The binder covered an exposed helix near the target's N-terminus, the loop leading into it, and a neighbouring patch of short helices and loops. The target was a YbaK/aminoacyl-tRNA synthetase-associated domain-containing protein from Candidatus Uhrbacteria, possibly just one domain of it.

Target sequence: MSSAPTCYEILVALLYASGCEYTLEHHEPTLTSADASRVRGVSMRTGAKAIVTKGHKTGTHYLFVMPADLKLDNAKAKAATGEGVGFAPDPFEVTGCVPGSVPPFGSLFNIKTFCDPRLSENERIHFNAGSLTDSVDMKFEDYIAIEKPILMEIGKLPTVQT

Starting minibinder, 77 residues: SKKDEELLRIFSIEHVKWYLRRARRRLRLALRQPANPNSAAINILIIRALRRLLRRLRRRRRRRRGGGGGADAAADD

The predicted pose of the binder on its target:
């Protein structure tokens, strides 16, 4: 029985269909934003971190996208969605992507995408391409044009934990 | 093109058929229950790209088999 196609292949098909300028990079596995920044030789703020969440009241899934040096602000996320949220217990079930590899495209999975507007401070953004060994580099403007996320501040600087 | 050649190395005909079925299912679900208003448009773009890729893969297979035939025109769906 042949292996099922991967989340990487779906993302590559989307980027091909969009016609945008992008770069794919193959690299050693990266699980954390710090590892990804080190491997790619870029600052963490240029990474687009995507977090799959689940609403406590409705069970609705939401994708929050932010600069990788921020973390999700629960109060701001509640203000954005109208309910408290937590990390989705099984993001693979929702997205078909290995944990840590979810790209910032909730439209692929029919879940709403909220994007922290501070990501726009970067001309180009970087993220794992539906796999831990492959990354995409593309213009932020192209990401917005393709995904059309809801722009809303939902991240915060981490406290003392670096 | 360079991007086309990369996709031809990644995808097989069977993989593309599988992705087309999933993308069509995603499109139907997105139209029925639009949790993300951009999902239908995204899946339409993917379906169009995959159909184009499938034609190219079938044409490549036909040439490798020495096929003399008519094109795989008229994709059924």
């Amino acid at each position: 029985m042949s292996s099922a196609p991967t989340c990487y292949e779906i993302l590559v098909a989307l980027l091909y269909a969009s016609g945008c300028e992008y770069t794919l990079e193959h690299h050693e596995p990266t699980l954390t934003s710090a590892d990804a920044s080190r491997v790619r030789g870029v600052s963490m703020r240029t990474g687009a971190k995507a977090i799959v969440t689940k609403g406590h009241k409705t069970g609705t899934h939401y994708l929050f996208v932010m600069p990788a040096d921020l973390k999700l602000d629960n109060a701001k996320a509640k203000a954005a969605t109208g309910e408290g949220v937590g990390f989705a217990p099984d993001p693979f079930e929702v997205t078909g992507c290995v944990p840590g590899s979810v790209p910032p495209f909730g439209s692929l999975f029919n879940i709403k995408t909220f994007c922290d507007p501070r990501l726009s401070e970067n001309e180009r953004i970087h993220f794992n391409a539906g796999s831990l060994t492959d990354s995409v580099d593309m213009k932020f403007e192209d990401y917005i044009a393709i995904e059309k996320p809801i722009l809303m501040e939902i991240g915060k600087l981490p406290t003392v934990q670096t | 093109s360079k991007k086309d050649e990369e996709l031809l190395r990644i995808f097989s005909i069977e993989h593309v058929k599988w992705y087309l079925r999933r993308a069509r299912r995603r499109l139907r679900l997105a139209l029925r229950q639009p949790a993300n208003p951009n999902s239908a448009a995204i899946n339409i773009l993917i379906i169009r790209a995959l159909r184009r890729l499938l034609r190219r893969l079938r044409r490549r297979r036909r040439r490798r088999r020495g096929g003399g035939g008519g094109a795989d025109a008229a994709a059924d769906d």

All structures and binding changes here were computed, not measured at the bench.

At the start, all three binder helices touched the target helix around E9 to A17, while the loop before helix 3 and that helix's first turn met target S107 and N110. Each trial made one or more swaps in the working design, meaning the best design up to that point.

## Trial 1: R26W

Binder R26, in helix 2, only grazed target I10 and L108. Introducing R26W had no appreciable effect on predicted binding. The tryptophan found no lasting contact, so its large ring apparently had little to offer here. R26 stayed.

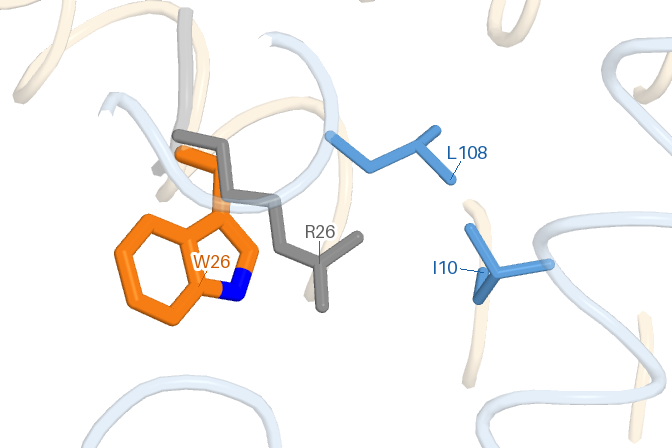
R26W near target I10 and L108, with the old side chain in gray, the new one in orange and target residues in blue. In every panel, a dashed line is a polar contact in that particular model; some don't hold up in repeat predictions, and the text doesn't count them.

## Trial 2: L29Y

Further along helix 2, L29 brushed target N110. L29Y against the working design was a tie in predicted binding. Tyrosine touched N110 just as lightly, suggesting a position at the rim of the interface, and the swap was not kept.

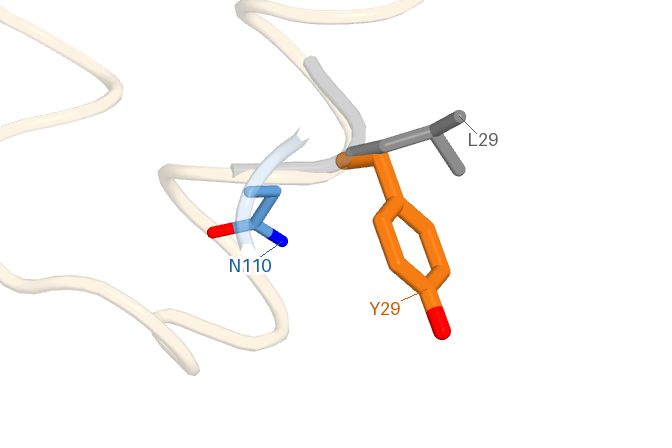
L29Y beside target N110.

## Trial 3: I46L

I46, in binder helix 3, rested against target L14. I46L rendered the binder more potent in the prediction and entered the working design. Leucine reached both target A13 and L14, and binder F11 also picked up A13, although binder D4 lost target Y16 and binder I42 lost target I146. The two side chains are the same size, so the gain probably came from a shape better matched to this hydrophobic face.

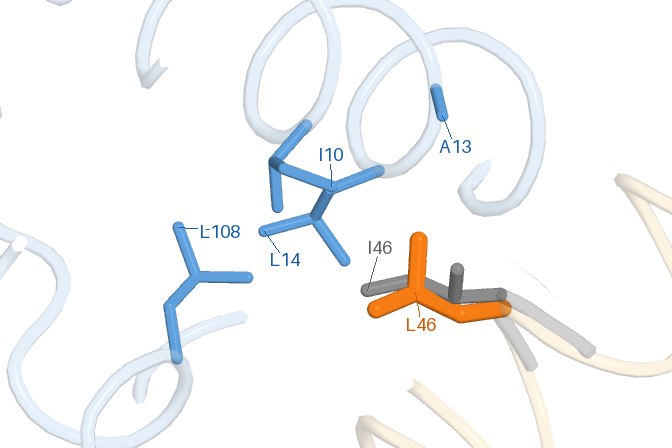
I46L among target I10, A13, L14 and L108.

## Trial 4: Y19H

Y19, in binder helix 2, lay against target P5, E9 and I10 and hydrogen-bonded to E9. Putting in Y19H greatly improved predicted binding, and it was carried forward. Histidine kept those same contacts, so they alone did not explain the gain. Nearby, however, binder H15 gained packing that included target A4 and E9. The smaller ring may have let helix 2 settle more snugly while still donating a hydrogen bond to the glutamate.

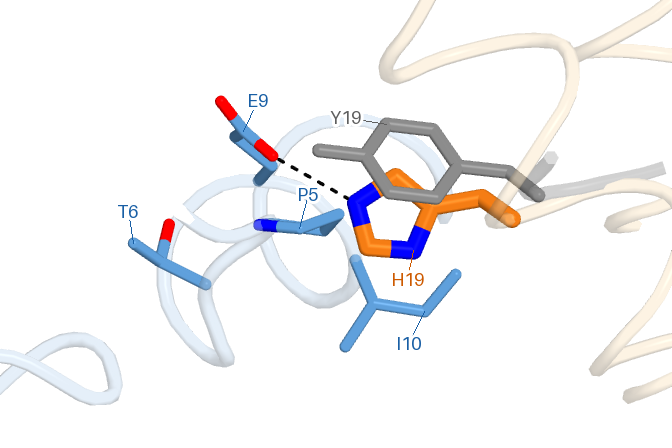
Y19H with target P5, T6, E9 and I10.

## Trial 5: R26F+L45Y

In the updated working design, R26 hydrogen-bonded to the backbone of target L108 and leaned on target F109, while L45 in helix 3 touched target A17. Comparing R26F+L45Y with the working design gave the predicted advantage to the working design.

Binder F26 kept F109 but could not make the hydrogen bond. Binder Y45 packed against target A17 and S18 and bonded to their backbones. Such new polar contacts may not have repaid the cost of displacing water, but neither swap was tested alone, so the blame could not be assigned.

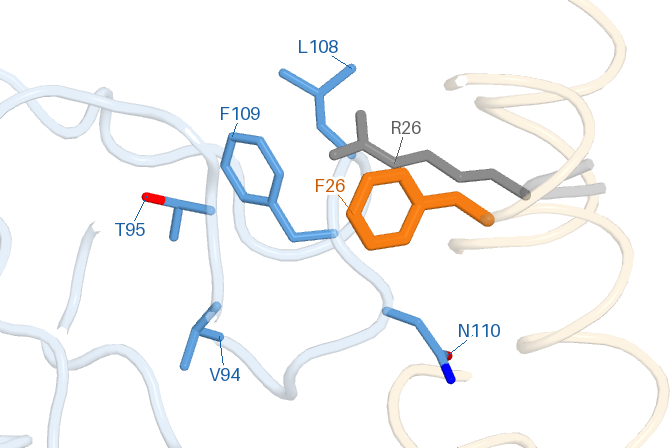
R26F near target V94, T95, L108, F109 and N110.

## Trial 6: H15R

H15, in binder helix 2, nestled against target S3, A4, P5 and E9, hydrogen-bonding to E9 and the S3 backbone. H15R left the binder neither more nor less potent in the prediction. Arginine replaced that network with a salt bridge to target E9, plausibly an even trade of close fit for charge pairing. H15 was retained.

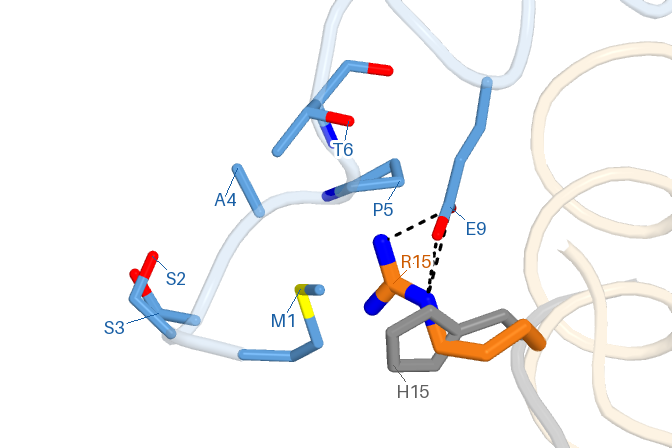
H15R with target residues M1 to T6 and E9.

## Trial 7: L46F+R52I

In binder helix 3, L46 now sat among target I10, A13, L14 and L108, whereas R52 scarcely reached target Y16. Together, the swaps severely impaired predicted binding and were dropped. Binder F46 held only target I10 and A13, and binder I52 remained marginal. A ring too bulky for its site was the likelier cause, though the pair did not isolate it.

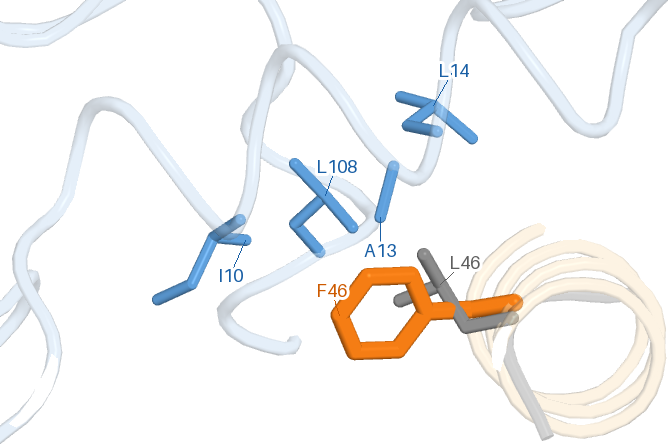
L46F against target I10, A13, L14 and L108.

## Trial 8: R26Y+L53I

Binder R26 engaged the target's L108 backbone and F109, and L53 in helix 3 lay on target Y16. Set against the working design, R26Y+L53I came out level in computed binding and was not adopted. The tyrosine kept F109 and bonded to the backbone of target V94, while the isoleucine kept Y16. One backbone hydrogen bond may simply have stood in for another.

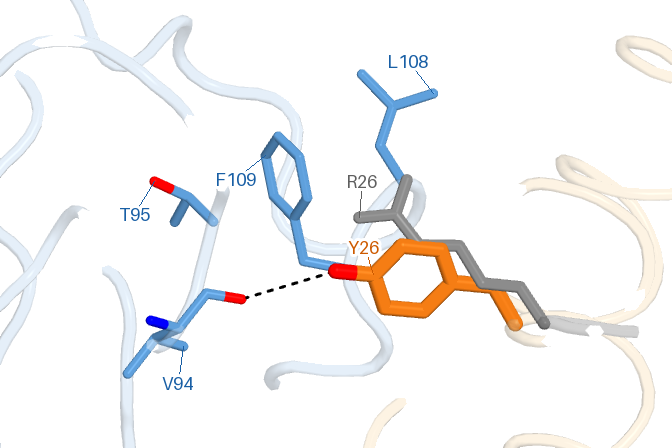
R26Y with target V94, T95, L108 and F109.

## Trial 9: R52P

Binder R52 had only a glancing contact with target Y16. R52P made the binder less potent in the prediction and was discarded. Proline had no steady partner, and over in helix 2, H15 lost packing with target A4 and E9 while H19 lost its hydrogen bond to E9. Proline lacks the backbone NH that a helix needs, so it may have distorted helix 3 and shifted the whole binder.

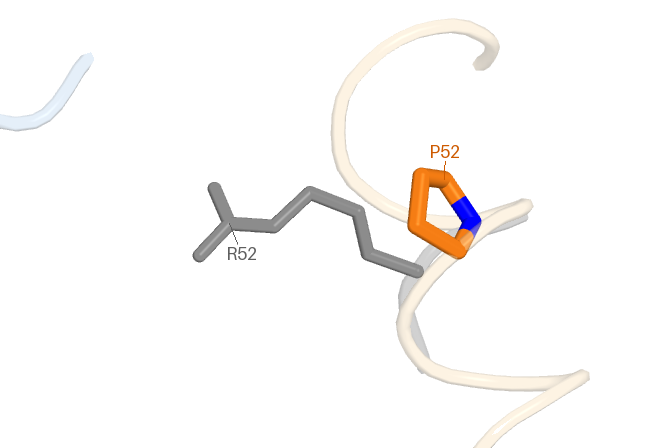
R52P, with the old binder laid onto the new pose and no target residue close enough to draw.

## Trial 10: N38A

At the start of binder helix 3, N38 hydrogen-bonded to the backbones of target I146 and E147 and touched target K148. Once introduced, N38A weakened predicted binding, so N38 stayed. Alanine only skimmed target S107, I146 and E147. Losing the amide's hydrogen bonds probably cost more than was recovered by new ones from binder N36 to target E147 and binder S39 to target N110.

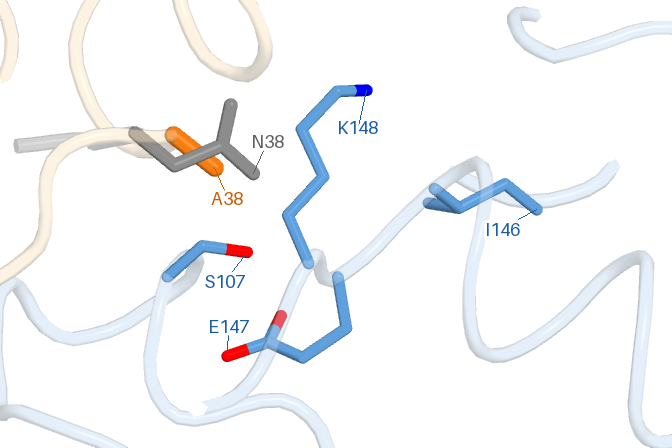
N38A near target S107, I146, E147 and K148.

## Trial 11: L46W

Binder L46 occupied the hydrophobic patch of target I10, A13, L14 and L108. Between L46W and the working design, predicted binding favored the working design by a wide margin. Tryptophan lost target L14, and binder H15 let go of target S3 and A4. The large ring likely propped the binder away from the surface, so that the effect spread beyond its own site.

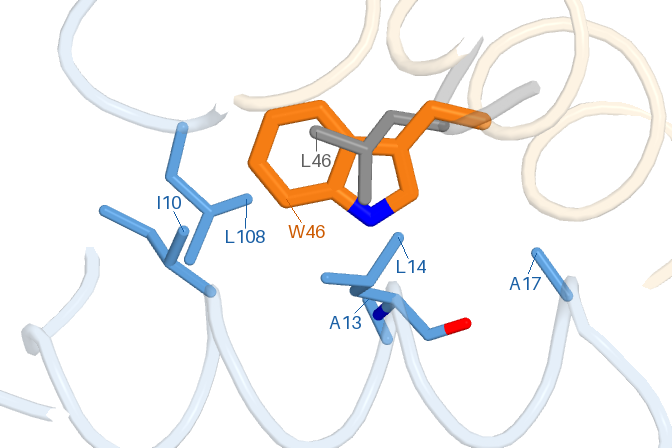
L46W among target I10, A13, L14, A17 and L108.

## Trial 12: L53I

Binder L53 rested on target Y16. On its own, L53I left the binder's expected potency about where it was. Isoleucine kept the Y16 contact, although binder L46 slipped off target L14. Either aliphatic shape seemed adequate at position 53, and leucine remained.

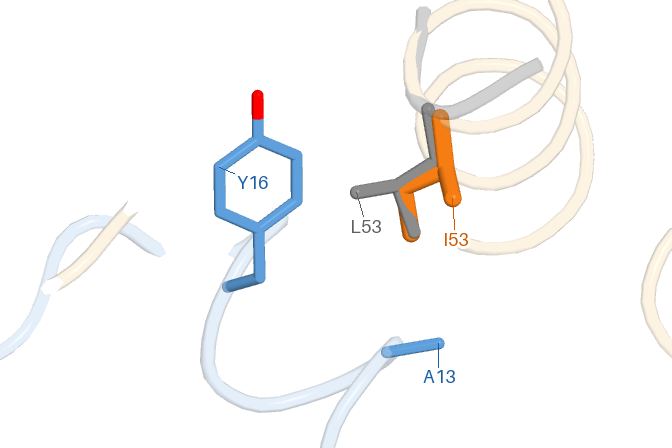
L53I beside target A13 and Y16.

## Trial 13: L46V

Binder L46 contacted target I10, A13, L14 and L108. Swapping in valine made no real difference to predicted binding, so L46 stayed. Valine kept target I10 and L14, and binder L50 picked up target A13, perhaps covering for the shorter side chain. Since valine is beta-branched like isoleucine, branching alone could not explain why I46 had fared worse than leucine.

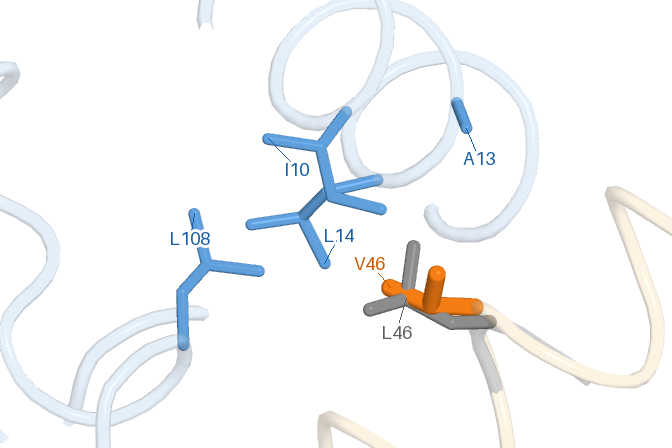
L46V with target I10, A13, L14 and L108.

## Trial 14: N43S

N43, in binder helix 3, made only faint contact with target S107. N43S versus the working design was a draw in modelled binding. Serine had no persistent target contact, but there was probably little to lose. The swap was set aside.

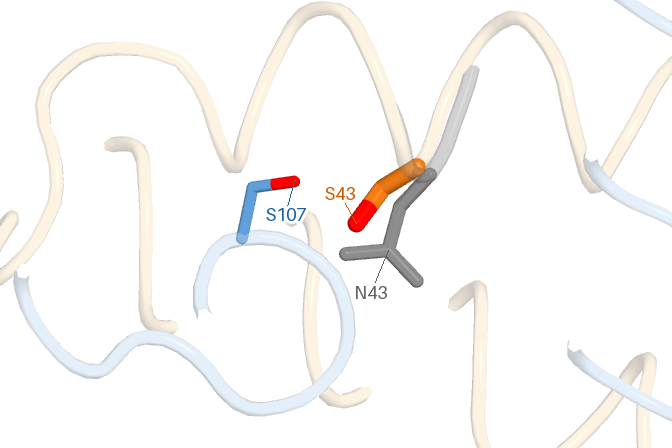
N43S near target S107.

## Trial 15: V16A+A49V

Binder V16, in helix 2, had no stable contact with the target, while A49 in helix 3 touched target Y16 and A17. V16A+A49V rendered the binder more potent by prediction, and both swaps joined the working design.

Binder A16 still had no steady partner, and V49 met the same two target residues as before. In helix 1, K3 gained target Y16 and Y22, and E6 gained target L24. Valine may have filled the space at position 49 more fully, but alanine favors helices and could have helped indirectly at position 16, so neither swap could take sole credit.

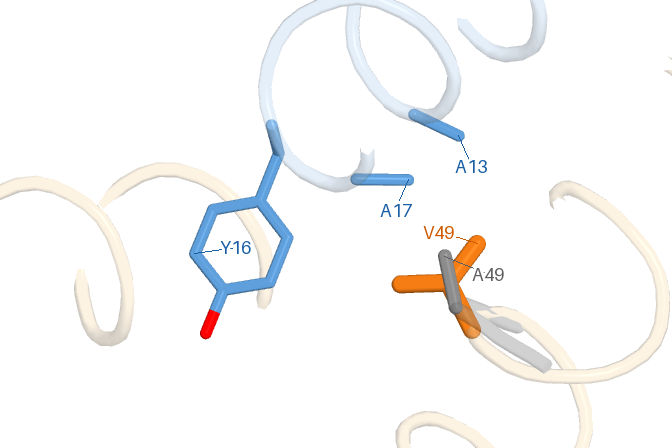
A49V against target A13, Y16 and A17.

## Trial 16: L7F

L7, in binder helix 1, lay across target V12, A13 and Y16. In this binder, L7F left predicted binding essentially unchanged and was not kept. Phenylalanine had the same partners, while a few contacts elsewhere fell away, including binder F11 with target A13. The site apparently had room for a ring without rewarding one.

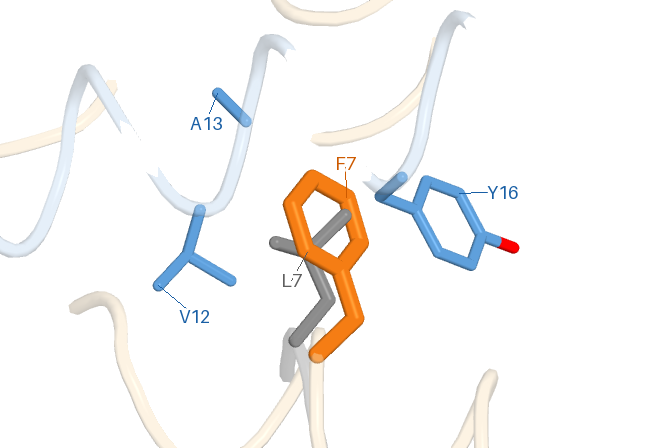
L7F with target V12, A13 and Y16.

## Trial 17: Q33T

Q33, in the loop between binder helices 2 and 3, hydrogen-bonded to target N110 through its own backbone. Q33T and the working design tied in predicted binding, and Q33 stayed. Threonine made the same bond, presumably because a main-chain contact depends little on the side chain.

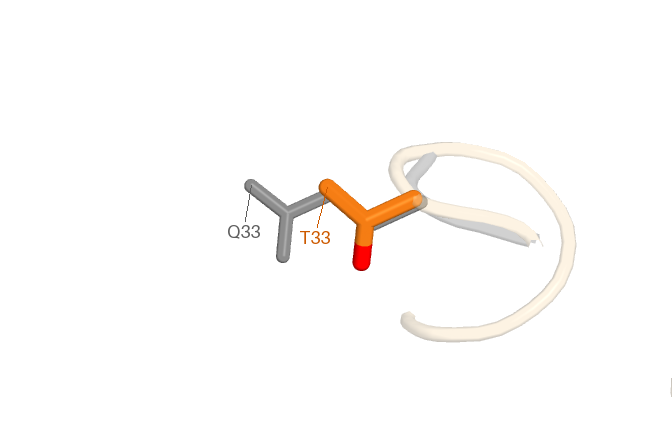
Q33T, with no target residue near enough to be drawn.

## Trial 18: R26E+L46F

Binder R26 still held the target's L108 backbone and F109, and binder L46 packed against target I10, A13 and L14. R26E+L46F made the binder far less potent in the prediction and was rejected. Glutamate, unable to donate arginine's hydrogen bond, merely brushed target N110, and phenylalanine again lost target L14. Either could have contributed, though the result matched the other trials with an aromatic at binder position 46.

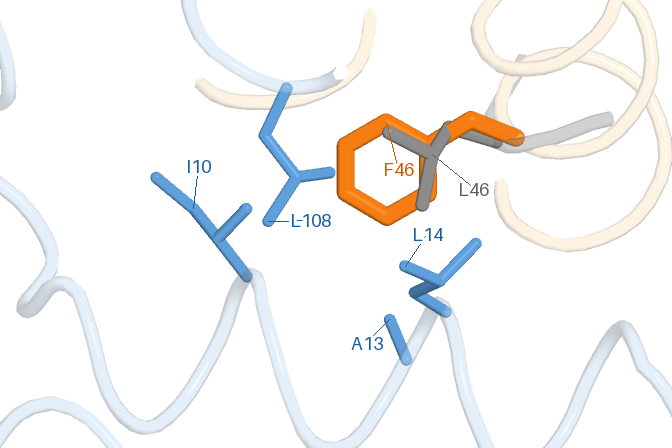
L46F, from the R26E+L46F pair, near target I10, A13, L14 and L108.

## The final design and what the target wanted

The best design was V16A+Y19H+I46L+A49V. Its predicted binding was far better than that of the start, and its interface was modelled with confidence.

Final sequence: SKKDEELLRIFSIEHAKWHLRRARRRLRLALRQPANPNSAAINILLIRVLRRLLRRLRRRRRRRRGGGGGADAAADD

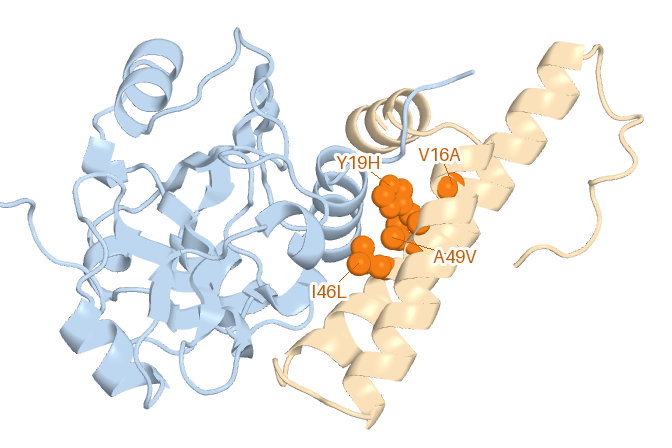
The whole final complex, with the target in pale blue, the binder in pale orange and the side chains changed from the start as orange spheres.

Along the target helix, the predictions favored modest aliphatic side chains. Binder position 46 did best with leucine or valine against target I10 and L14, and valine at 49, introduced together with alanine at 16, covered target Y16 and A17. Hydrophobic positions 7 and 53 accepted phenylalanine and isoleucine, respectively, in place of leucine.

On either side, the predictions favored compact hydrogen-bonding groups. Near target P5 and E9, histidine at binder position 19 far outdid tyrosine, and position 15 took histidine or arginine. At the other end, asparagine at 38 suited the exposed backbone of target I146 and E147. Binder N36 and S39 also held the target's S107 to K112 stretch, though neither was varied.

The predictions argued against aromatic bulk at binder position 46, proline at 52 within helix 3, and removing the amide at 38. Single swaps at positions 26, 29, 33 and 43 brought no predicted gain.